# Side-chain replacements in a minibinder against RuvC

The binder covered a surface made of helices, neighbouring loops and a stretch of strand on the crossover junction endodeoxyribonuclease RuvC from Marinobacter nauticus. This surface offered nonpolar side chains together with backbone groups available for hydrogen bonding. The 71-residue minibinder met it mainly through its second helix. All structures and outcomes here were computed, and no binder was made or measured.

Target sequence: MAIILGVDPGSRITGYGLIRSEGRLLEYLDSGCIRVGEKPMAERLQTIFHSLAVLIGEYRPEEFAIEQVFMARNPDSALKLGQARGAAIVSAANSGLAVHEYSARQVKQAVVGTGGADKSQVQHMVQALLGLSRKPQADAADALAIALCHAHMNQSVLRMARTGGKVRSGRVRQP

Starting binder sequence: MKEILRILIAIGDIKIARMDKIADEFHKLADAGKPSEEEKKAFKLLQQDFAILHLKRYYQLKEQLKKEEKQ

This is the structural model for those sequences.
């Protein structure tokens, strides 16, 4: 059993998602956004750091997963995203959590089954896998997907998916 | 063949639409306090099984068809 914190870093909006992975069961705990708005850079990074520290103190996750930054055409945007990502990573590390990183392609492959998945497919899979009655906000959904990707890599989710397929194949072999 | 993929995707469309409708009805009942905690857990597991066994495969089939149409 593990509580996993997933983070989708952003310079203005950082998404977070918290799930519990217990054997084959995936349980939604919380998700949301950290909005920093028009604050000076140092205050924006402090807000990201502090908000995640509060969430870590409240939920006591055992594992932390964050998405790798995709290099954009605009170097200034890439640097600002890296700063936000750094604040999130330091918050987790300062709380004693190991930092696990996943590319967007890895997240899509684990959650949807194809690395080329679009955002609506990711949101649909997140909603279905966690049994949610409503779609989470887009940035929160991406963060939940990162947490689900990490759970998938821990073999519990992967074995559940393979067992589901093997169970059907095994039933065909019975008669 | 591309035709077989289109048929499998069409079957998937029907399964997804049916499951979405069932989930909507269950959540309305849950908002009204009617299902037990045990029934809520069982339905959540059903939704997770559907996602793993059918929805993920459905999206993989759509990607496969897209790939073959470009060749």
């Amino acid at each position: 059993m593990a509580i996993i914190l997933g983070v989708d870093p952003g310079s203005r909006i950082t998404g977070y998602g918290l799930i519990r992975s217990e054997g084959r069961l995936l349980e939604y705990l919380d998700s949301g956004c950290i909005r920093v708005g028009e604050k000076p850079m140092a205050e924006r990074l402090q807000t990201i750091f502090h908000s995640l520290a509060v969430l870590i103190g409240e939920y006591r996750p055992e594992e932390f997963a964050i998405e790798q930054v995709f290099m954009a055409r605009n170097p200034d945007s890439a640097l600002k995203l890296g700063q936000a990502r750094g604040a999130a990573i330091v918050s987790a590390a300062n709380s004693g959590l190991a930092v696990h990183e996943y590319s967007a392609r890895q997240v899509k492959q684990a959650v949807v089954g194809t690395g080329g998945a679009d955002k609506s497919q990711v949101q649909h899979m997140v909603q279905a896998l966690l049994g949610l009655s409503r779609k989470p906000q887009a940035d929160a959904a991406d963060a939940l997907a990162i947490a689900l990707c990490h759970a998938h890599m821990n073999q519990s989710v992967l074995r559940m998916a393979r067992t589901g397929g093997k169970v059907r194949s095994g039933r065909v072999r019975q008669p | 063949m591309k035709e077989i993929l289109r048929i499998l995707i069409a079957i998937g469309d029907i399964k997804i639409a049916r499951m979405d409708k069932i989930a909507d009805e269950f959540h309305k009942l849950a908002d009204a306090g009617k299902p037990s905690e045990e029934e809520k857990k069982a339905f959540k597991l059903l939704q997770q099984d559907f996602a793993i066994l059918h929805l993920k495969r459905y999206y993989q089939l759509k990607e496969q068809l897209k790939k073959e149409e470009k060749q």

Each mutant was made from the best design so far and compared with it. Replacements always refer to the binder and lie in its second helix unless stated otherwise.

## The central face of the second helix

Y59E replaced a tyrosine that lay against target V112, Q121 and M125 and hydrogen-bonded to target H124. The result was a large predicted loss. The mutant could not be placed reliably on the target, so its contacts were unknown. A shorter, charged side chain was probably a poor substitute for a ring covering valine and methionine.

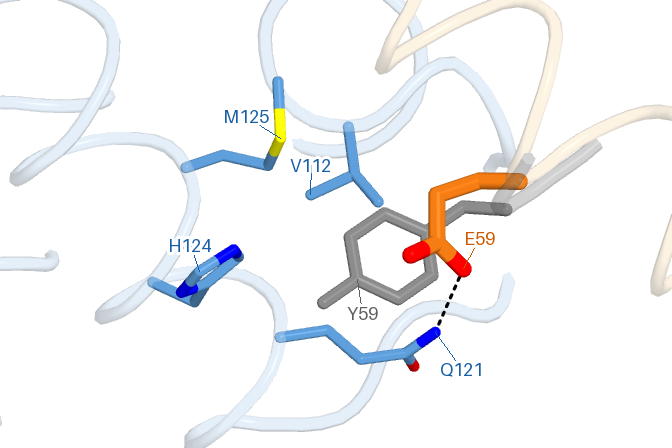
Y59E is shown with the old side chain in gray, the new one in orange, and target V112, Q121, H124 and M125 in blue. Only one of the repeated predictions is pictured each time, with dashes for its possible hydrogen bonds; the text counts only contacts that most of the models share.

Q48E/L53M changed a glutamine that touched target L129 and hydrogen-bonded to the backbone of target L26 and L129, along with a leucine that had no stable target contact. By the model, this mutant was much less likely to bind. Binder E48 only grazed the target, and M53 made no lasting contact. Glutamate cannot donate hydrogen bonds as glutamine does, which may explain the loss, although Q48E was never tried alone.

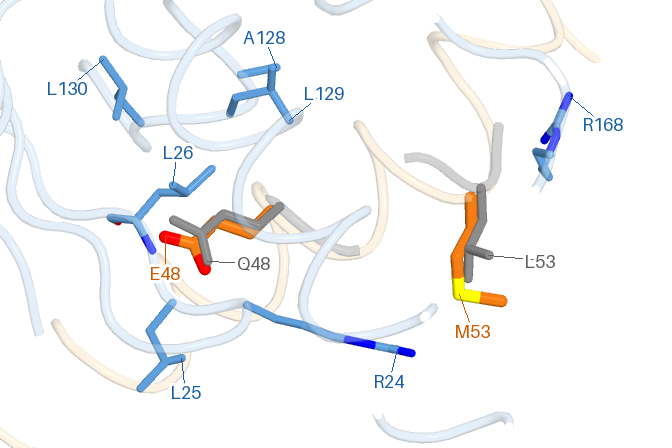
Q48E/L53M is shown with target residues including L25, L26, A128 and L129.

A51L enlarged an alanine that sat against target A128 and L129. A large predicted loss followed, and no dependable bound arrangement emerged. The helices probably approached too closely here to admit a leucine.

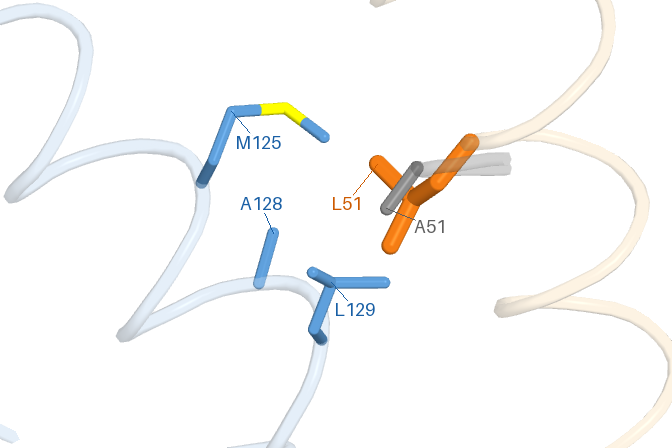
A51L is shown with target M125, A128 and L129.

Q47N shortened a glutamine that only brushed target A128 and G131. Predicted binding was essentially unchanged. Asparagine made the same faint contacts, suggesting that the reach of this amide mattered little.

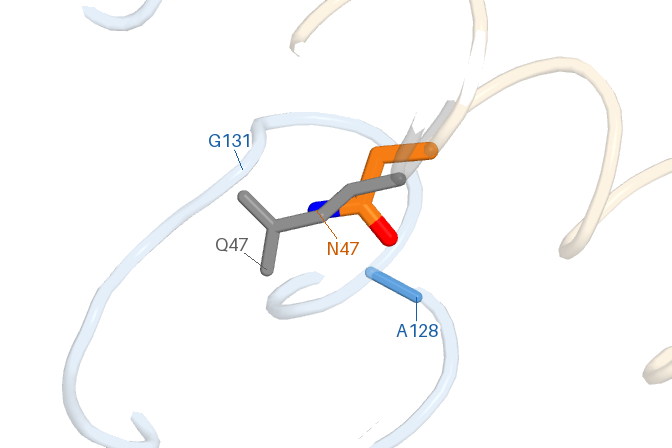
Q47N is shown with target A128 and G131.

L55Q put an amide in place of a leucine resting on target H124 and M125. The model found the mutant about as likely to bind. Glutamine kept the contact with target M125, though not with H124, so its methylene groups may have supplied enough of the packing.

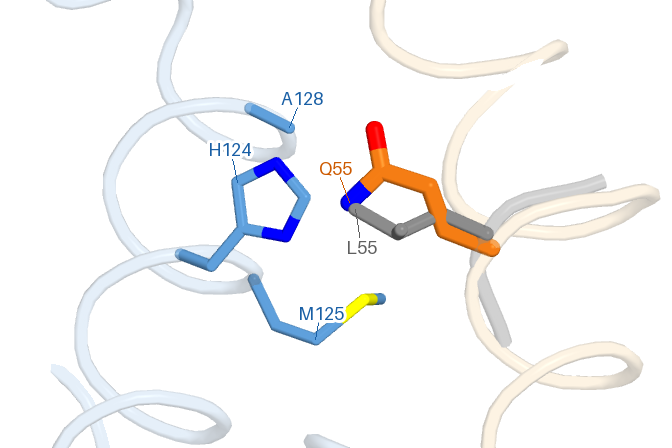
L55Q is shown with target H124, M125 and A128.

A51E introduced a charge at the alanine facing target A128 and L129. The predicted loss was large, and the binder's position on the target was uncertain. Since leucine had fared similarly, size was the likely common problem, perhaps compounded here by burial of a carboxylate.

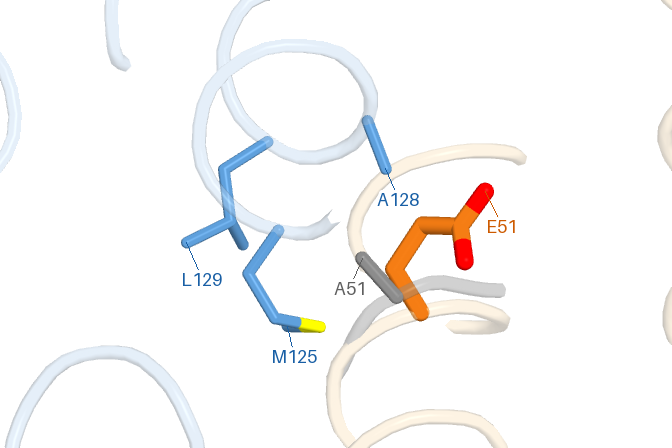
A51E is shown with target M125, A128 and L129.

## The target loop and the edges of the second helix

I16L/Q60E altered a first-helix isoleucine that grazed target H124 and a glutamine that lay against target G113, hydrogen-bonding to its backbone. The pair was less likely to bind, by the model. Binder L16 had no stable contact, while E60 stayed against target G113 without the hydrogen bond. Loss of the amide donor was a plausible cause, but the replacements were not separated.

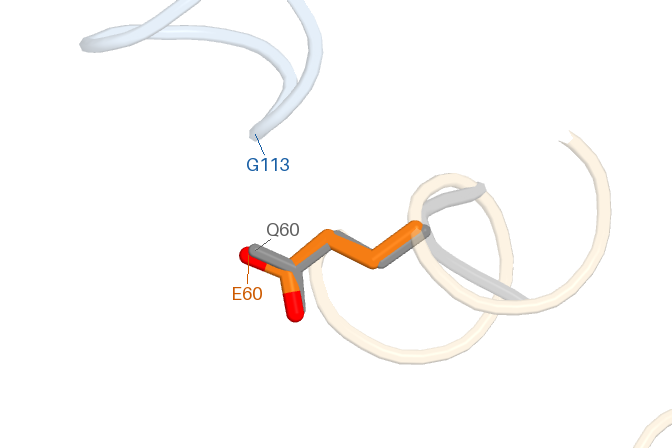
Q60E is shown with target G113.

L53H exchanged the leucine that lacked any persistent target contact. There was no clear predicted gain or loss. Histidine did not engage the target either, consistent with a position outside the binding face.

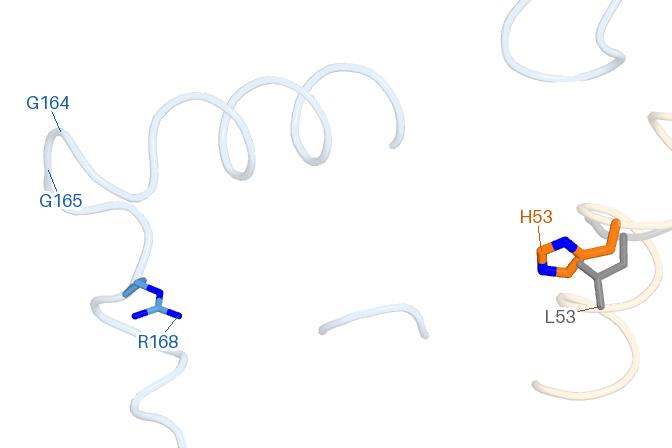
L53H is shown with target G164, G165 and R168.

E63Y replaced a glutamate that touched target T114. The modelled likelihood of binding stayed level. Tyrosine reached both T114 and G116 of the target, but covering more of this loop apparently added little. The starting binder remained the best design so far.

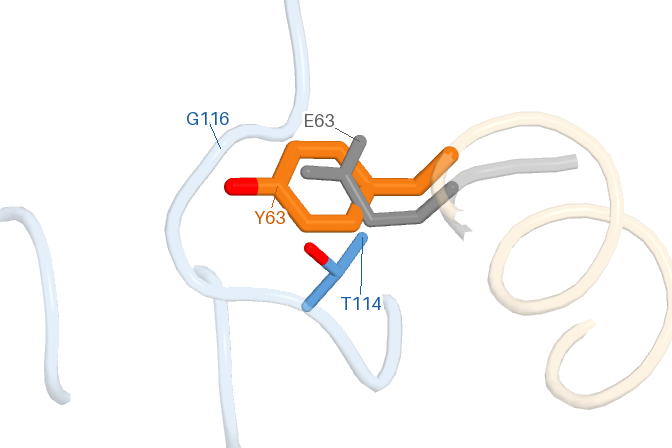
E63Y is shown with target T114 and G116.

## The first helix and the region near the target strand

D20E lengthened a first-helix aspartate that scarcely reached target H124. This gave a predicted gain and was carried forward. Glutamate formed a hydrogen bond with that histidine, probably because the extra methylene brought the same charged group within range.

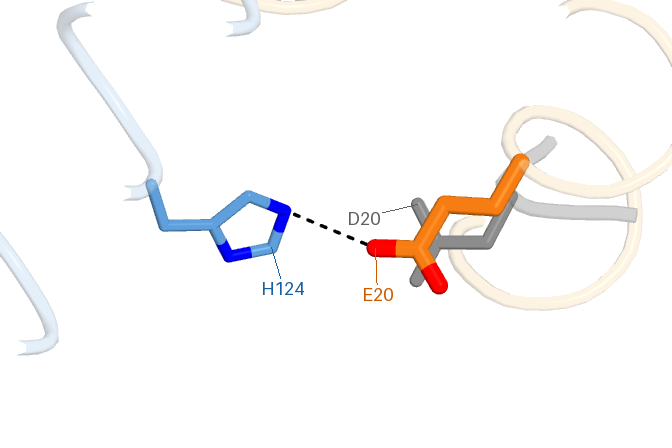
D20E is shown with target H124.

K44R replaced a lysine with no lasting hold on the target. By the model, the mutant was more likely to bind, and D20E/K44R became the best design so far. Arginine hydrogen-bonded to the backbone of target L26, L129 and L130 and lay against target L130 and G131. Its broad guanidinium group can donate to several carbonyls at once, which may account for the gain.

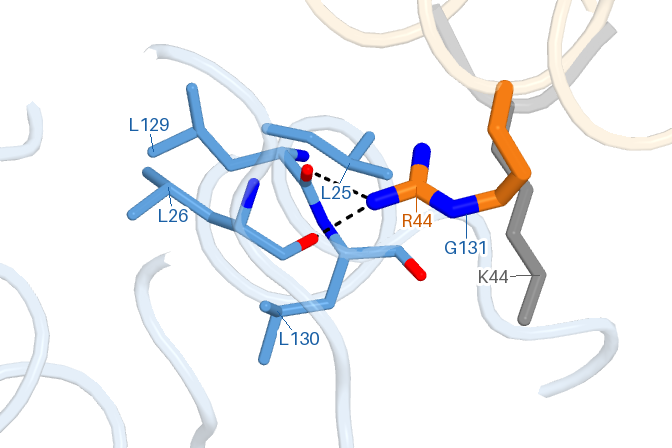
K44R is shown with target L25, L26, L129, L130 and G131.

K41F put an aromatic ring in place of a lysine lying against target L25. The outcome was a predicted loss. Phenylalanine touched the same leucine, so the contacts did not explain the difference.

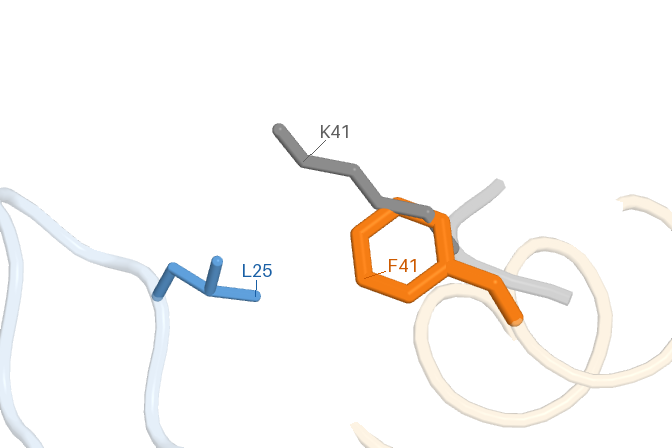
K41F is shown with target L25.

## The target's helical patch and its margins

L55I/K56Q changed the leucine on target H124 and M125, together with a lysine that touched target V112, G113 and M125 and hydrogen-bonded to the backbone of target A110. The pair produced a predicted gain, and both replacements joined the best design so far. Each new residue kept its predecessor's partners, and binder Q56 added a hydrogen bond to the backbone of target V111. A neutral amide may suit this partly nonpolar site better than a charge, although the gain could not be assigned to either replacement alone.

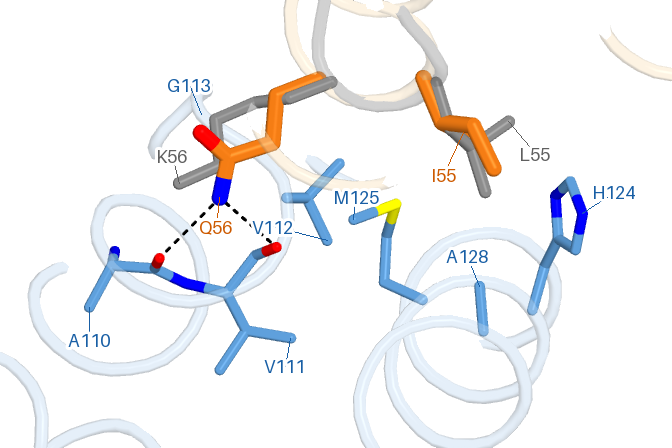
L55I/K56Q is shown with target residues including A110, V111, H124 and M125.

D49S/I55F replaced an aspartate that formed a salt bridge with target R24 and the isoleucine on target H124 and M125. The model judged this mutant less likely to bind. Binder S49 lost steady contact, whereas F55 extended its packing to target A128 and binder Y59 gained packing against target H124. The missing salt bridge may have outweighed these additions, or the ring may have fitted less well.

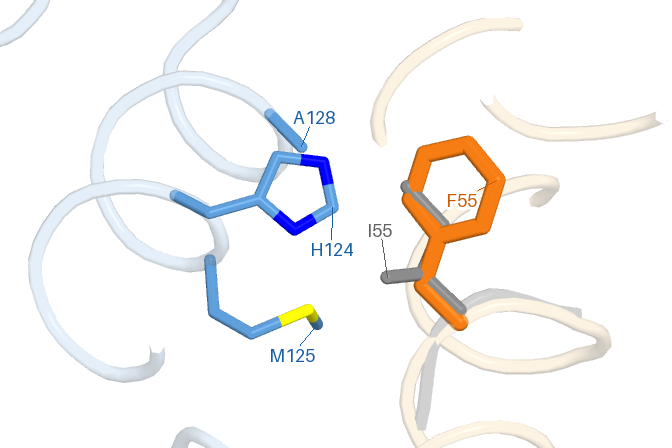
I55F is shown with target H124, M125 and A128.

Y59L substituted an aliphatic side chain for the tyrosine that covered target V112, Q121 and M125 and hydrogen-bonded to target H124. Binding became much less likely in the model. Leucine retained only target Q121 and M125. Hydrogen bonds also disappeared between binder E20 and target H124, binder H27 and target G131, and binder Q56 and target A110. These wider effects suggested that the tyrosine helped seat the whole binder.

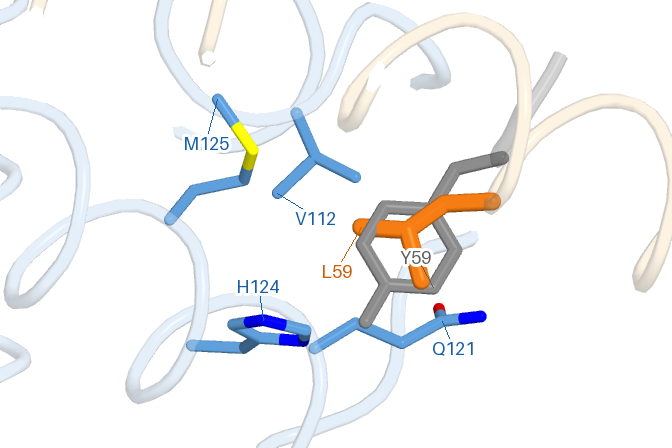
Y59L is shown with target V112, Q121, H124 and M125.

L45V/Y59S shortened a leucine lying on target R24 and L25, as well as the same tyrosine on the helical patch. A large predicted loss resulted. Binder V45 only skimmed its former partners, S59 made faint contact with target V112 and T114, and binder H27 lost its hydrogen bond to target G131. Removal of the ring was a likely cause, given the other mutants at position 59, but L45V may have contributed.

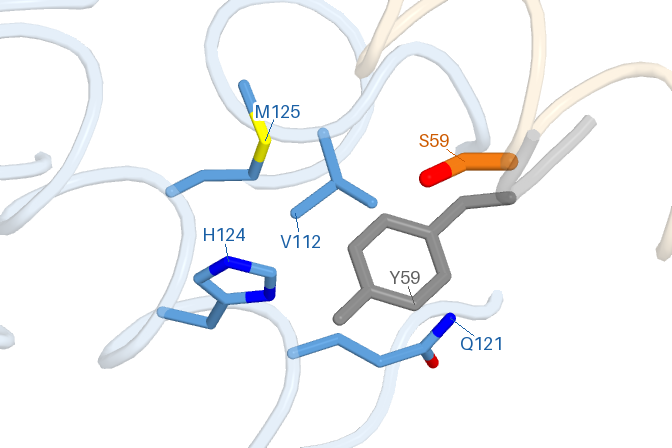
Y59S is shown with target V112, Q121, H124 and M125.

R44K/I55L restored two starting residues. In the best design so far, the isoleucine rested on target H124 and M125, while the arginine now only brushed target L25 and E27, without its earlier backbone bonds. The reversal brought a predicted loss. Lysine made no stable contact, and leucine kept the isoleucine's partners. The result agreed with the earlier preference for arginine, but these small contact changes did not establish a cause.

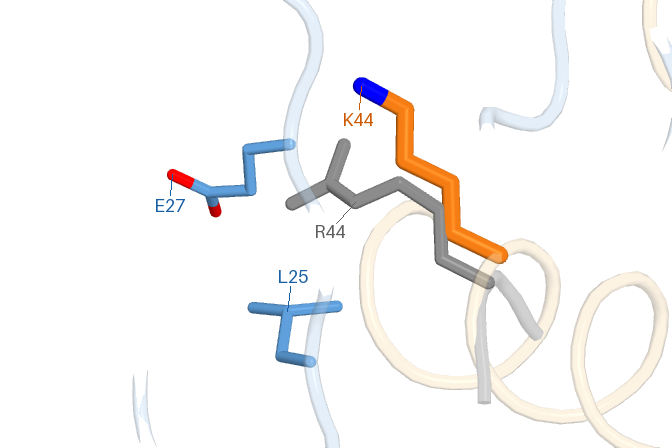
R44K is shown with target L25 and E27.

A51Y placed a ring at the alanine that met target A128 and L129. By the model, the mutant was far less likely to bind. Tyrosine kept only target A128, and although binder Q48 gained contact with target L25, binder H27 lost its hold on target G131 and S133. As with leucine and glutamate, the added bulk probably prevented a close fit.

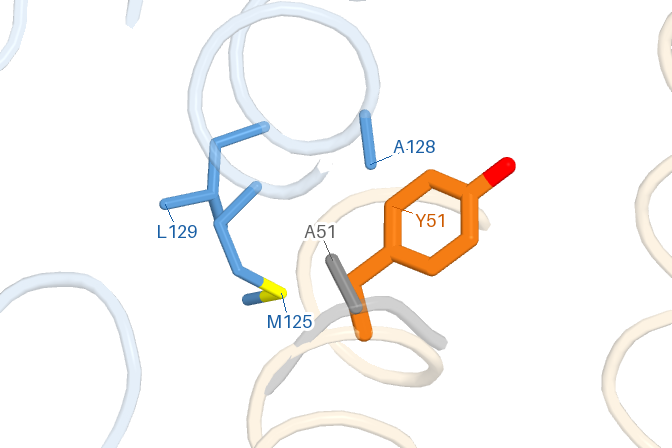
A51Y is shown with target M125, A128 and L129.

## The interface as a whole

The best design overall carried D20E/K44R/L55I/K56Q. It showed a large predicted gain over the starting binder, and its interface was modelled with confidence.

Final binder sequence: MKEILRILIAIGDIKIARMEKIADEFHKLADAGKPSEEEKKAFRLLQQDFAILHIQRYYQLKEQLKKEEKQ

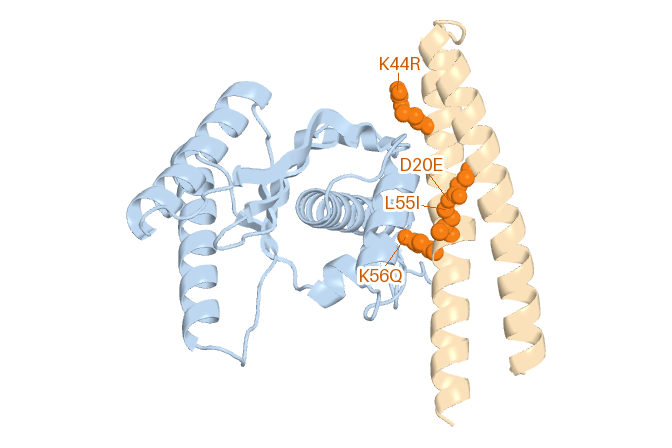
The final complex is shown with the target in pale blue, the binder in pale orange and the side chains that differ from the start as orange spheres.

The predictions most clearly favored a small residue at binder position 51, against target A128 and L129, and tyrosine at binder position 59, spanning target V112, Q121, H124 and M125. Around these, they favored glutamines at binder positions 48, 56 and 60 that could hydrogen-bond to the target backbone, although that evidence came from paired replacements. Glutamate at binder position 20, reaching target H124, and arginine at position 44 each gave a predicted gain alone, though the arginine's contacts varied between models.

The preferred design also held isoleucine at binder position 55 against target H124 and M125, leucine at 45 against target R24 and L25, and aspartate at 49 paired with target R24. Binder positions 47, 53 and 63 tolerated the single replacements tried, as did 55. The predictions argued against bulk at binder position 51, loss of the tyrosine at 59, phenylalanine at 41 and, less certainly, carboxylates in place of the backbone-binding amides at 48 and 60.